Reading a phenylalanine-centered site: nanobody designs against a bacterial phage-related protein

The most distinctive residue of this site is a phenylalanine displayed on a helix of the target, a phage-related protein from Bacteria. Around it lie leucines and a tyrosine, and beyond them a rim of charged and polar residues. The binder is a nanobody, and the question throughout is which of its side chains suit that mixture. Every judgment about binding below is inferred from predicted structures; nothing was measured.

Target sequence: MGKYIVLYYRDYKGKSEVLNFILKANEPCQAKIFNQIDHLKEYGLSGHNPSLRKLSGTPLWEARILGKDNIRLFCATIDSKVVIFHVFFKKRQKTPSQEISIALIRYKDLVDR
Starting nanobody: QVQLQESGGGLVQAGGSLRLSCAASGNTLSNMITGWYRQAPGKEREFVAGINEGYTTYADSVKGRFTISRDNAKNTVYLQMNSLKPEDTAVYYCAAADLLELRFYWGQGTQVTVSS

Modelled complex:
């Protein structure tokens, strides 16, 4: 049993694009995502984890999932729980600012409730 | 821990329908994300449909043709497959994910063959 609760962002209808991404990912990707989530459940968001970094100027942390397909999670701690707001494949041509904007919109939506 | 058993596979003509069932034992499916995956020869296993707390999700290739549902009283998840195409030929696997334990449980698979 881990020490931290990890939640998946859900919109006002209860839909989670984060869970949809995980379900649609292939089996190796699913296993790596679950491995990282398990680490978040055990240790939370901490600068001691080399796969995590704080995104300056935001409440968000980035978790890196390396492999054949590089995956990123954007997370934050809200009310002592870790919430995953966004998950995506890191591609060289795709701007990170668009992915950060998605996570910030979802963060704002959750905290304004 | 949950054990999953699929049924309902078989041979069907293109345009036809099949209903797959996945009966669970050892734990209740109502607390899990459940779904269907498929694997055609020489291809990777791919997501087909999932259901989580009443919320359903489909792969684009089956949207509008396949319907996932769950009967909590029977601890069973179903996949209604309509307007079947030869491209739907695959072994179909029932899966359940326990988000607390971060584990996938898989059934043995059931063959669906769609002849043209």
């Amino acid at each position: 049993m881990g020490k931290y609760i990890v939640l998946y962002y859900r919109d006002y209808k209860g839909k989670s694009e984060v869970l949809n991404f995980i379900l649609k990912a292939n089996e190796p990707c699913q296993a790596k995502i679950f491995n990282q989530i398990d680490h978040l459940k055990e240790y939370g968001l901490s600068g001691h984890n080399p796969s995590l970094r704080k995104l300056s100027g935001t409440p968000l942390w980035e978790a890196r999932i390396l492999g054949k397909d590089n995956i990123r999670l954007f997370c934050a701690t809200i009310d002592s729980k870790v919430v995953i707001f966004h998950v995506f494949f890191k591609k060289r041509q795709k701007t990170p600012s668009q992915e950060i904007s998605i996570a910030l919109i979802r963060y704002k939506d959750l905290v304004d409730r | 821990q949950v054990q999953l058993q699929e049924s309902g596979g078989g041979l069907v003509q293109a345009g036809g329908s099949l209903r797959l069932s996945c009966a669970a034992s050892g734990n209740t499916l109502s607390n899990m994300i459940t779904g269907w995956y498929r694997q055609a020869p020489g291809k990777e296993r791919e997501f087909v449909a999932g259901i989580n707390e009443g919320y359903t999700t489909y792969a684009d290739s089956v949207k509008g043709r396949f319907t996932i549902s769950r009967d909590n009283a029977k601890n069973t998840v179903y996949l209604q497959m309509n307007s079947l195409k030869p491209e739907d030929t695959a072994v179909y696997y029932c899966a359940a994910a326990d988000l607390l334990e971060l584990r996938f449980y898989w059934g043995q698979g059931t063959q669906v063959t769609v002849s043209s």

Numbering runs sequentially along each chain, not by an antibody scheme. The phenylalanine is target Phe34, with target Leu19, Leu23 and Tyr8 nearby. The rim includes target Arg10, Lys15, Lys24, Glu27 and Lys41. In the starting nanobody, CDR3 residues Leu99, Leu102 and Phe104 pack on Phe34, while CDR2 residues Tyr55 and Thr57 reach the polar side. This nanobody is the first current lead, and each design changes one or two residues of whichever lead stands at the time.

Design 1. L102E + F104L changes two CDR3 residues. In the current lead, binder Leu102 packs on target Phe34, Ile37, Asp38 and Lys41, and binder Phe104 packs on target Gln30 and Phe34. The pair is a far poorer predicted binder, so the starting nanobody remains the lead. The modelled complex is too uncertain to give new contacts. A likely reason is that glutamate brings charge to a largely greasy contact, though the two mutations cannot be separated.

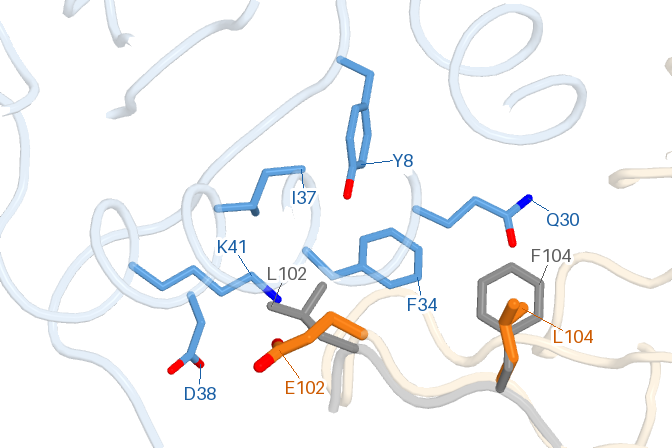
L102E + F104L laid onto the earlier design's pose, with the old side chains gray, the new ones orange, and target residues Tyr8, Gln30, Phe34, Ile37, Asp38 and Lys41 blue. Only one of the repeated predictions is pictured each time, with dashes for its possible hydrogen bonds; some don't hold up in repeat predictions, and the text doesn't count them.

Design 2. A97M lengthens a side chain at the start of CDR3. Binder Ala97 makes no steady contact with the target. The mutation is predicted to make the nanobody bind more tightly, and it is carried forward in the new current lead. Binder Met97 now packs on target Leu23 and Phe34, probably because methionine is long and greasy enough to reach a surface that alanine's single methyl group does not.

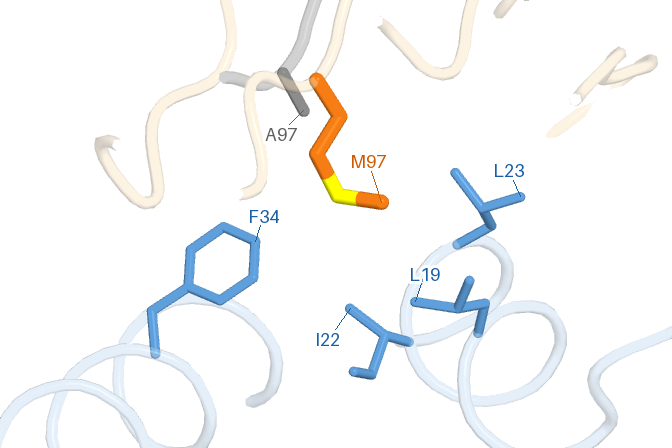
A97M, shown with target residues Leu19, Ile22, Leu23 and Phe34.

Design 3. Y55L + L100K pairs a CDR2 mutation with one in CDR3. Binder Tyr55 packs on target Lys15 and hydrogen-bonds to it; binder Leu100 makes a hydrogen bond to target Lys41 through its backbone. Together the mutations are expected to hurt badly, and the A97M lead stays. No dependable pose emerges from which to read replacement contacts. Leucine has no polar group to replace tyrosine's hydrogen bond, which may be part of the cost, but the share belonging to L100K is unknown.

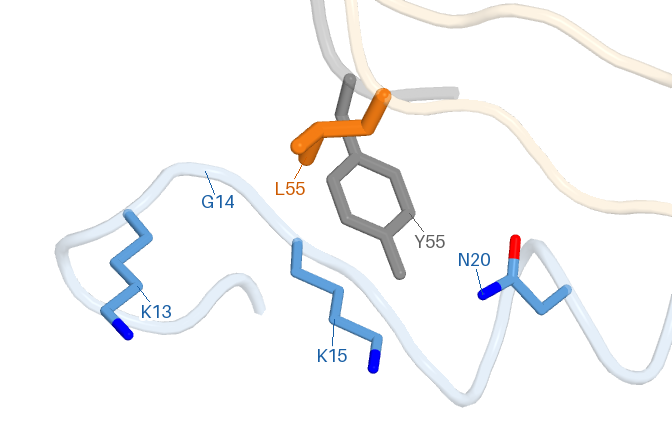
Y55L + L100K, shown with target residues Lys13, Gly14, Lys15 and Asn20.

Design 4. L100I exchanges one greasy CDR3 side chain for another of the same size. As before, binder Leu100 offers its backbone hydrogen bond to target Lys41. This is a poorer predicted binder than the current lead, which is kept. Ile100 has only slight contact with Lys41, and the backbone of binder Glu101 takes over the hydrogen bond. Binder Leu102 gains packing on target Tyr8 and Phe104 on Leu23, but Met97 loses Leu23, and Leu99 loses Tyr8 and Leu19. The lost packing may outweigh the gains; the contacts do not settle it.

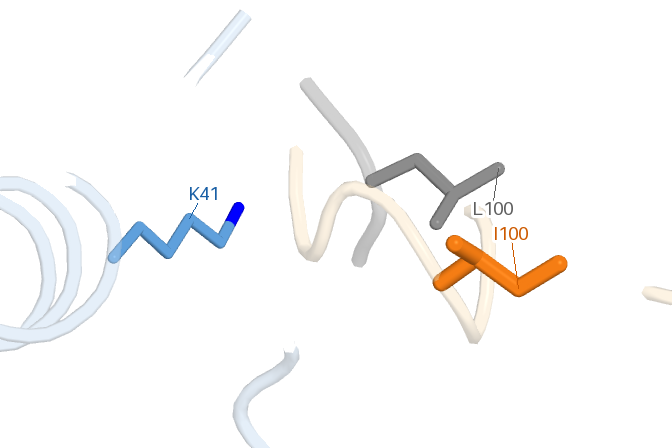
L100I, shown with target residue Lys41.

Design 5. N52Y puts an aromatic ring into CDR2. Binder Asn52 has only marginal contact with target Arg10 and Leu19. The mutation is expected to help, and N52Y joins A97M in the current lead. Binder Tyr52 packs on target Tyr8, Leu19, Leu23 and Phe34 as the whole pose shifts. Binder Ile33 moves from Leu19 to Phe34, and Tyr55 gains packing on Ser16 and a hydrogen bond to its backbone. In exchange, binder Tyr37 loses its hydrogen bond to the backbone of Leu23, and Arg45 its salt bridge with Glu27. A large aromatic side chain plausibly suits this greasy patch better than a small polar one.

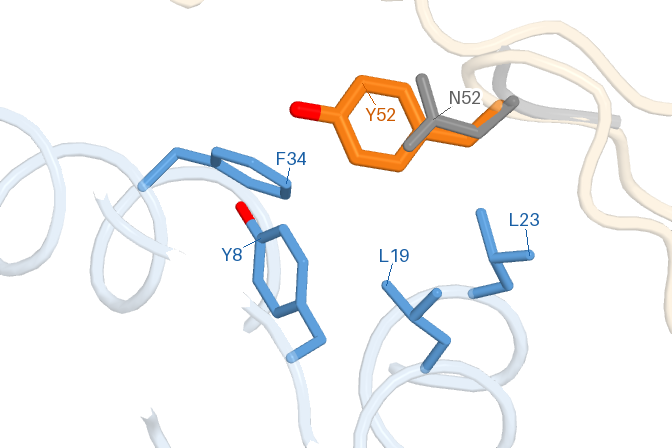
N52Y, with the old binder laid onto the new pose and target residues Tyr8, Leu19, Leu23 and Phe34 drawn.

Design 6. L29V + E101N trims a CDR1 side chain and removes a negative charge from CDR3. Neither binder Leu29 nor Glu101 has a steady contact with the target. The double mutant is a better predicted binder, and both mutations enter the current lead. Val29 and Asn101 do not touch the target steadily either. Elsewhere, binder Tyr52 gains a hydrogen bond to target Tyr8, and Tyr55 gains packing on Arg10. How two residues away from the interface bring this about is not explained by the contacts, nor is it clear which of them matters.

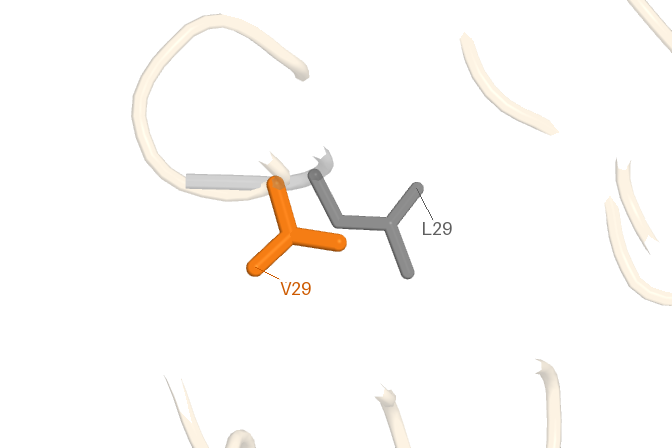
L29V, with no target residue close enough to be drawn.

Design 7. Y52W + T57Y enlarges two CDR2 side chains. Binder Tyr52 packs on target Tyr8, Leu19, Leu23 and Phe34 and hydrogen-bonds to Tyr8; binder Thr57 hydrogen-bonds to Asn20 and packs on Asn20 and Leu23. The pair is predicted to bind more weakly than the current lead, which is unchanged. The pose shifts, leaving Trp52 on target Arg10 and Leu19 only. Tyr57 packs on Lys15, Asn20 and Leu23 and hydrogen-bonds to the backbone of Ser16, a bond that binder Tyr55 loses. The added bulk may be too much for the earlier arrangement, but the design does not show which mutation is responsible.

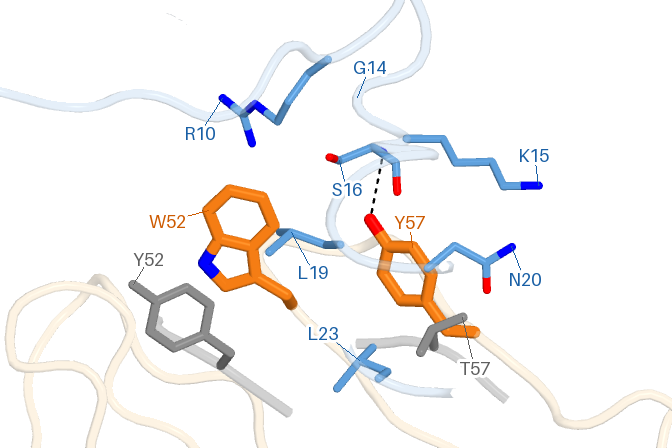
Y52W + T57Y, shown with target residues Arg10, Gly14, Lys15, Ser16, Leu19, Asn20 and Leu23.

Design 8. I51Y + Y55I again works within CDR2. Binder Ile51 only grazes target Leu23. Binder Tyr55 packs on target Arg10, Lys15, Ser16, Leu19 and Asn20, with hydrogen bonds to Asn20 and to the backbone of Ser16. The result is a far poorer predicted binder, and the lead stands. Tyr51 still only grazes Leu23. Ile55 keeps much of the packing and adds Leu23, but makes neither hydrogen bond, as expected of a purely greasy side chain. The hydrogen bonds from binder Tyr52 to Tyr8 and from Trp106 to Glu27 also disappear. The two mutations were not tested apart.

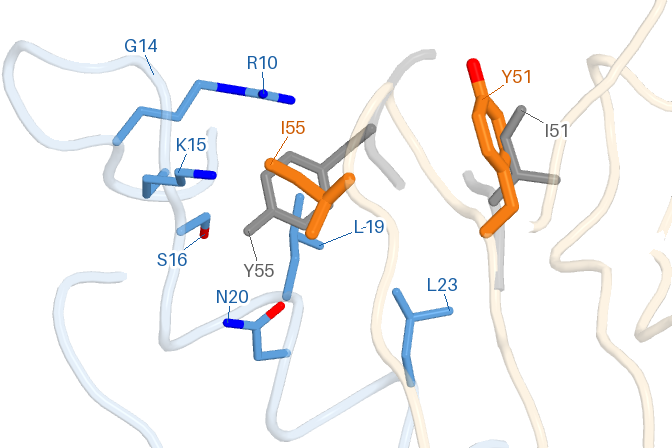
I51Y + Y55I, shown with target residues Arg10, Gly14, Lys15, Ser16, Leu19, Asn20 and Leu23.

Design 9. Y52R + L99M replaces the CDR2 ring with a charged chain and alters a greasy CDR3 residue. Binder Tyr52 has the packing and Tyr8 hydrogen bond described above, and binder Leu99 packs on target Phe34. Against the current lead, the pair is predicted to bind far more weakly and is dropped. The model settles on no reliable placement. Arginine's charge probably sits poorly among the greasy and aromatic residues that Tyr52 meets, although L99M may contribute.

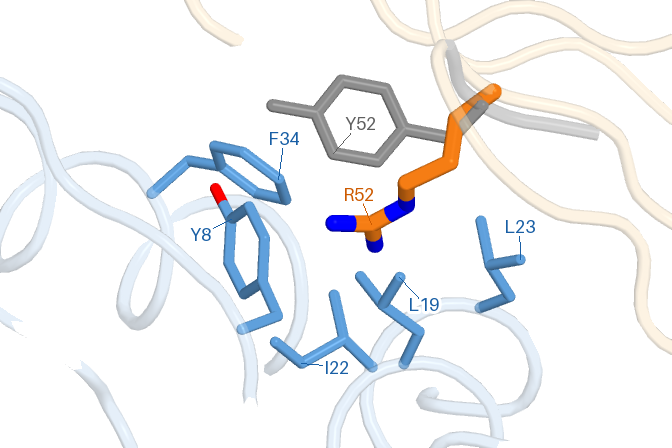
Y52R laid onto the earlier design's pose, with target residues Tyr8, Leu19, Ile22, Leu23 and Phe34 drawn.

Design 10. Y55R tests a positive charge at position 55 on its own. The binder tyrosine there spans target Arg10, Lys15, Ser16, Leu19 and Asn20, with its two hydrogen bonds. The mutation is expected to hurt badly, and the lead does not change. With the predicted pose unreliable, no new contacts can be described. Repulsion is a reasonable inference, since the residue would face target Arg10 and Lys15, both positively charged.

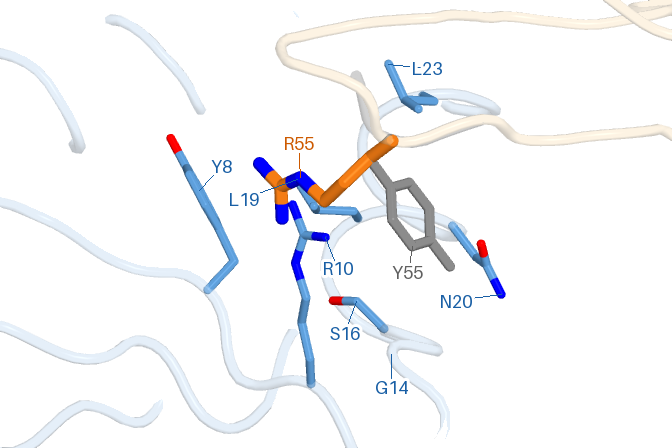
Y55R laid onto the earlier design's pose, with target residues Tyr8, Arg10, Gly14, Ser16, Leu19, Asn20 and Leu23 drawn.

Design 11. Y55S keeps a hydroxyl at the same position but removes the ring, putting the same broad set of tyrosine contacts at stake. It is a far poorer predicted binder than the current lead, which is retained. Ser55 makes only slight contact with target Gly14 and Lys15. The pose shifts, and binder Tyr52 loses both its packing on Tyr8 and its hydrogen bond there. Serine is probably too small to cover the surface that tyrosine fills.

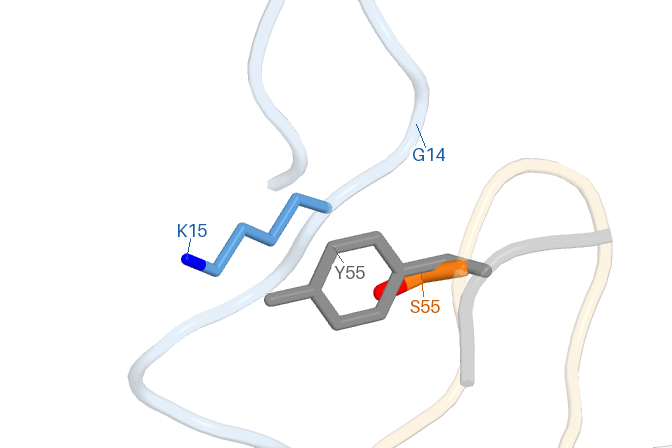
Y55S, with the old binder laid onto the new pose and target residues Gly14 and Lys15 drawn.

Design 12. Y55H offers a smaller ring that is still polar, in place of the same binder tyrosine. This mutation is predicted to weaken binding, though less severely than serine or arginine, and the lead is kept. His55 still packs on target Lys15, Ser16 and Leu19 and hydrogen-bonds to Asn20. It loses the packing on Arg10 and the hydrogen bond to the backbone of Ser16, while binder Tyr58 loses its backbone hydrogen bond to Lys24. Histidine's shorter reach may explain this partial match.

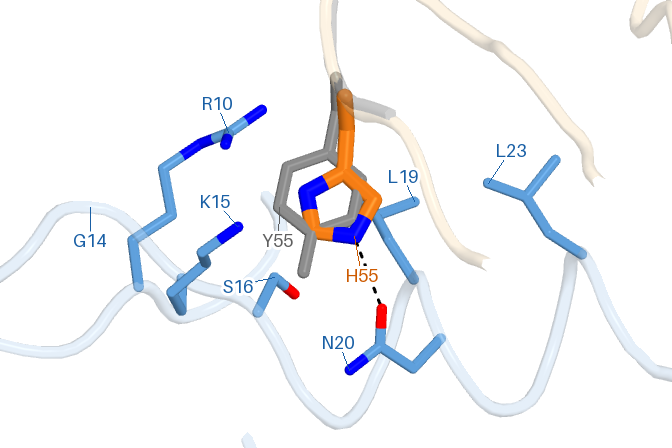
Y55H, shown with target residues Arg10, Gly14, Lys15, Ser16, Leu19, Asn20 and Leu23.

Design 13. T57I swaps a small polar CDR2 side chain for a greasy one. Binder Thr57 hydrogen-bonds to target Asn20 and packs on Asn20 and Leu23. The mutation is predicted to bind far more weakly, so Thr57 stays in the lead. Ile57 packs on Asn20, Leu23 and Lys24, so packing is not what is missing. The hydrogen bond to Asn20 is gone, since isoleucine has no polar group to make it, and this is the likeliest cost. Binder Tyr58 also loses its backbone hydrogen bond to Lys24.

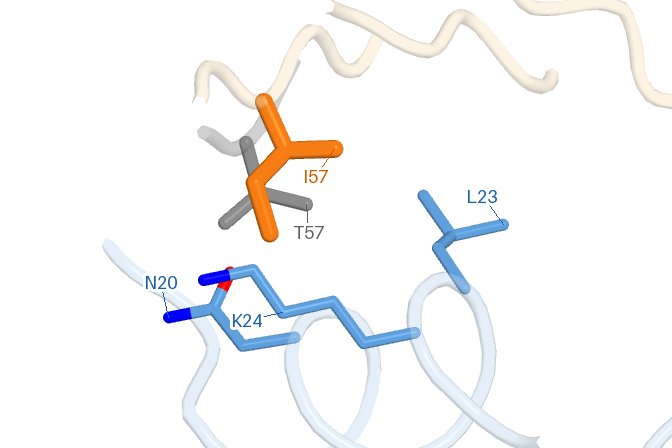
T57I, shown with target residues Asn20, Leu23 and Lys24.

Design 14. Y52F removes only the hydroxyl from the CDR2 ring. Binder Tyr52 uses its side chain both to hydrogen-bond to target Tyr8 and to pack on Tyr8, Leu19, Leu23 and Phe34. The predicted binding is about the same, and the current lead is kept. Phe52 retains all four packing contacts without the hydrogen bond, which suggests that the ring matters more here than the hydroxyl.

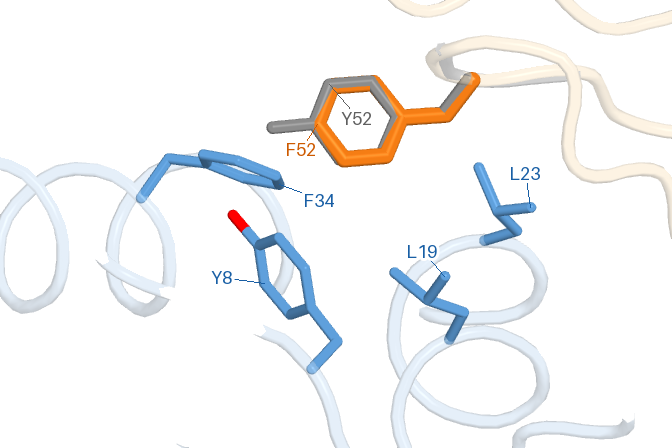
Y52F, shown with target residues Tyr8, Leu19, Leu23 and Phe34.

Design 15. Y58F makes the same small change at the end of CDR2. Binder Tyr58 reaches target Lys24 through a backbone hydrogen bond, not through its side chain. Predicted binding is essentially unchanged, and the lead remains as it was. Phe58 makes the same backbone hydrogen bond, which fits the loss of a hydroxyl that had no recorded part in the contact.

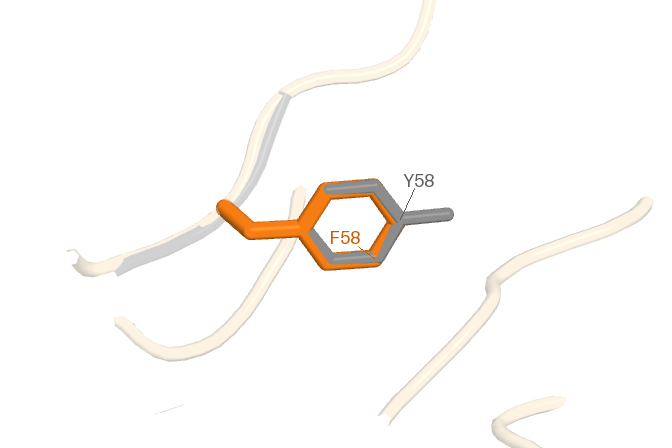
Y58F, with no target residue close enough to be drawn.

Design 16. Y52S takes away the ring at position 52 altogether, and with it the side chain that packs on target Tyr8, Leu19, Leu23 and Phe34. This is a far poorer predicted binder, and the current lead holds. Ser52 has only a faint contact with target Arg10. The pose shifts, and binder Tyr55 loses its packing on Arg10 and its hydrogen bond to the backbone of Ser16. Serine is likely too small to fill the greasy patch.

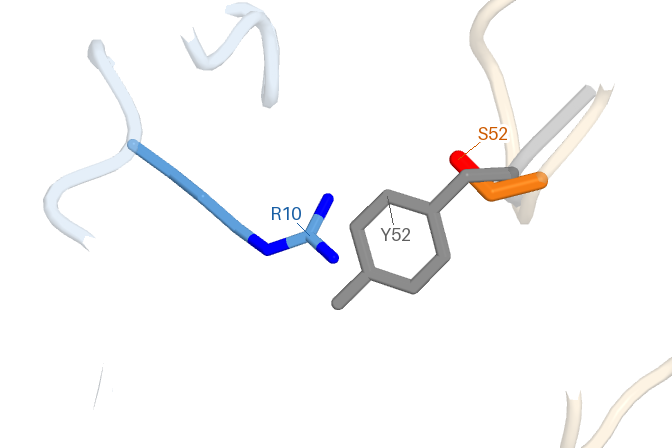
Y52S, with the old binder laid onto the new pose and target residue Arg10 drawn.

Design 17. I33F + M97L alters two greasy residues, one in CDR1 and one in CDR3. Binder Ile33 packs on target Phe34, and binder Met97 on Gln30, Ala31 and Phe34. The combination is expected to hurt badly compared with the lead, which is unchanged. Phe33 packs on Leu23 instead, and Leu97 keeps only Phe34. As the pose shifts, binder Tyr52 loses its contacts with Tyr8 and Leu23. Greasy character is preserved at both positions, so the altered size and shape may be to blame, but neither mutation can be singled out.

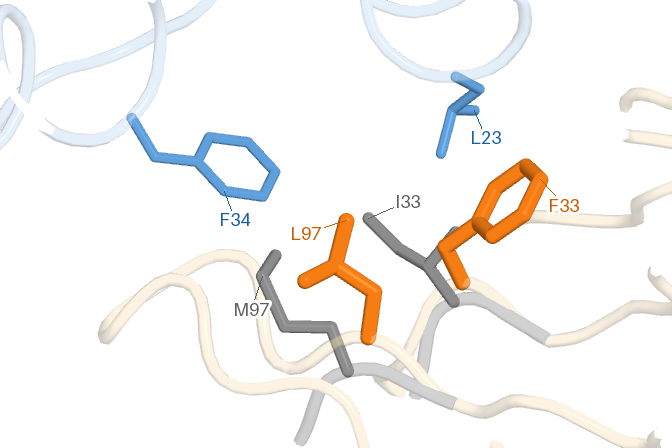
I33F + M97L, with the old binder laid onto the new pose and target residues Leu23 and Phe34 drawn.

Design 18. L102E + F104M returns to the far end of CDR3. In the current lead, binder Leu102 packs on target Phe34 and Asn35, and binder Phe104 on Glu27 and Gln30. The pair is predicted to bind far more weakly and is not carried forward. Glu102 forms a salt bridge with target Lys41 but also lies near the like charge of Asp38, while Met104 has no steady contact. The pose shifts, and binder Tyr52 loses Tyr8. One favorable charge pair evidently does not rescue the model, though the separate effects remain unknown.

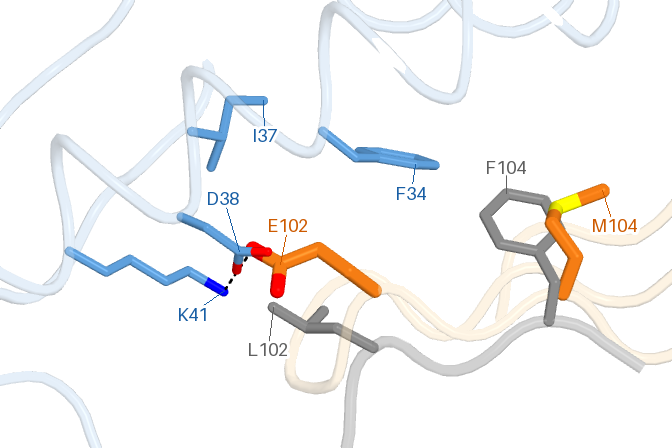
L102E + F104M, with the old binder laid onto the new pose and target residues Phe34, Ile37, Asp38 and Lys41 drawn.

The overall best is therefore the lead established by design 6, carrying L29V, N52Y, A97M and E101N. It is a far better predicted binder than the starting nanobody.

Final nanobody: QVQLQESGGGLVQAGGSLRLSCAASGNTVSNMITGWYRQAPGKEREFVAGIYEGYTTYADSVKGRFTISRDNAKNTVYLQMNSLKPEDTAVYYCAAMDLLNLRFYWGQGTQVTVSS

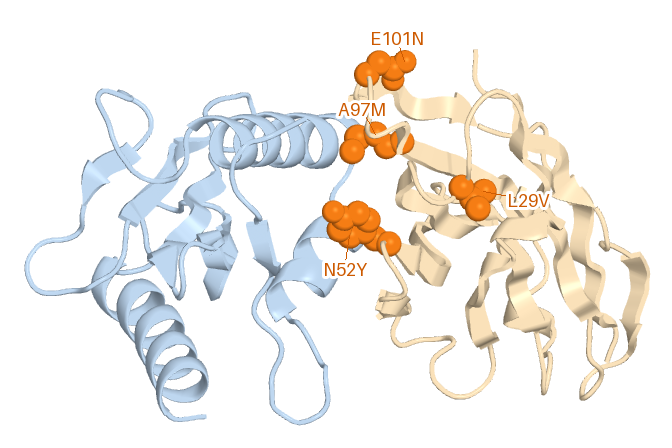
The whole final complex, with the target pale blue, the binder pale orange, and the side chains that differ from the start shown as orange spheres.

What this target wants from a binder, as far as the predictions show, is a greasy, aromatic center with a polar edge. At binder position 52 they favor a tyrosine or phenylalanine ring against target Tyr8, Leu19, Leu23 and Phe34. Asparagine and serine fare worse there; arginine and tryptophan also do, but each was tested only alongside another mutation. At position 97, methionine is favored over alanine because it reaches the same greasy surface. Leucine there remains unresolved, having been tested only with I33F.

On the polar edge, tyrosine at position 55 is the favored choice, combining broad packing with hydrogen bonds to target Asn20 and the backbone of Ser16. Histidine is a partial substitute, while serine and arginine are much poorer. Leucine and isoleucine also appeared only in losing pairs. Position 57 favors threonine, small and able to hydrogen-bond to Asn20, over isoleucine. Position 58 tolerates either tyrosine or phenylalanine.

In CDR3, leucine is favored over isoleucine at position 100. Leu102 and Phe104 are best left alone for now: both pairs that put glutamate at 102 and changed 104 are far poorer in prediction, though neither position was tested singly. The main things to avoid are a positive charge facing target Arg10 and Lys15, small side chains where a ring is needed, and greasy replacements that give up the hydrogen bond to Asn20.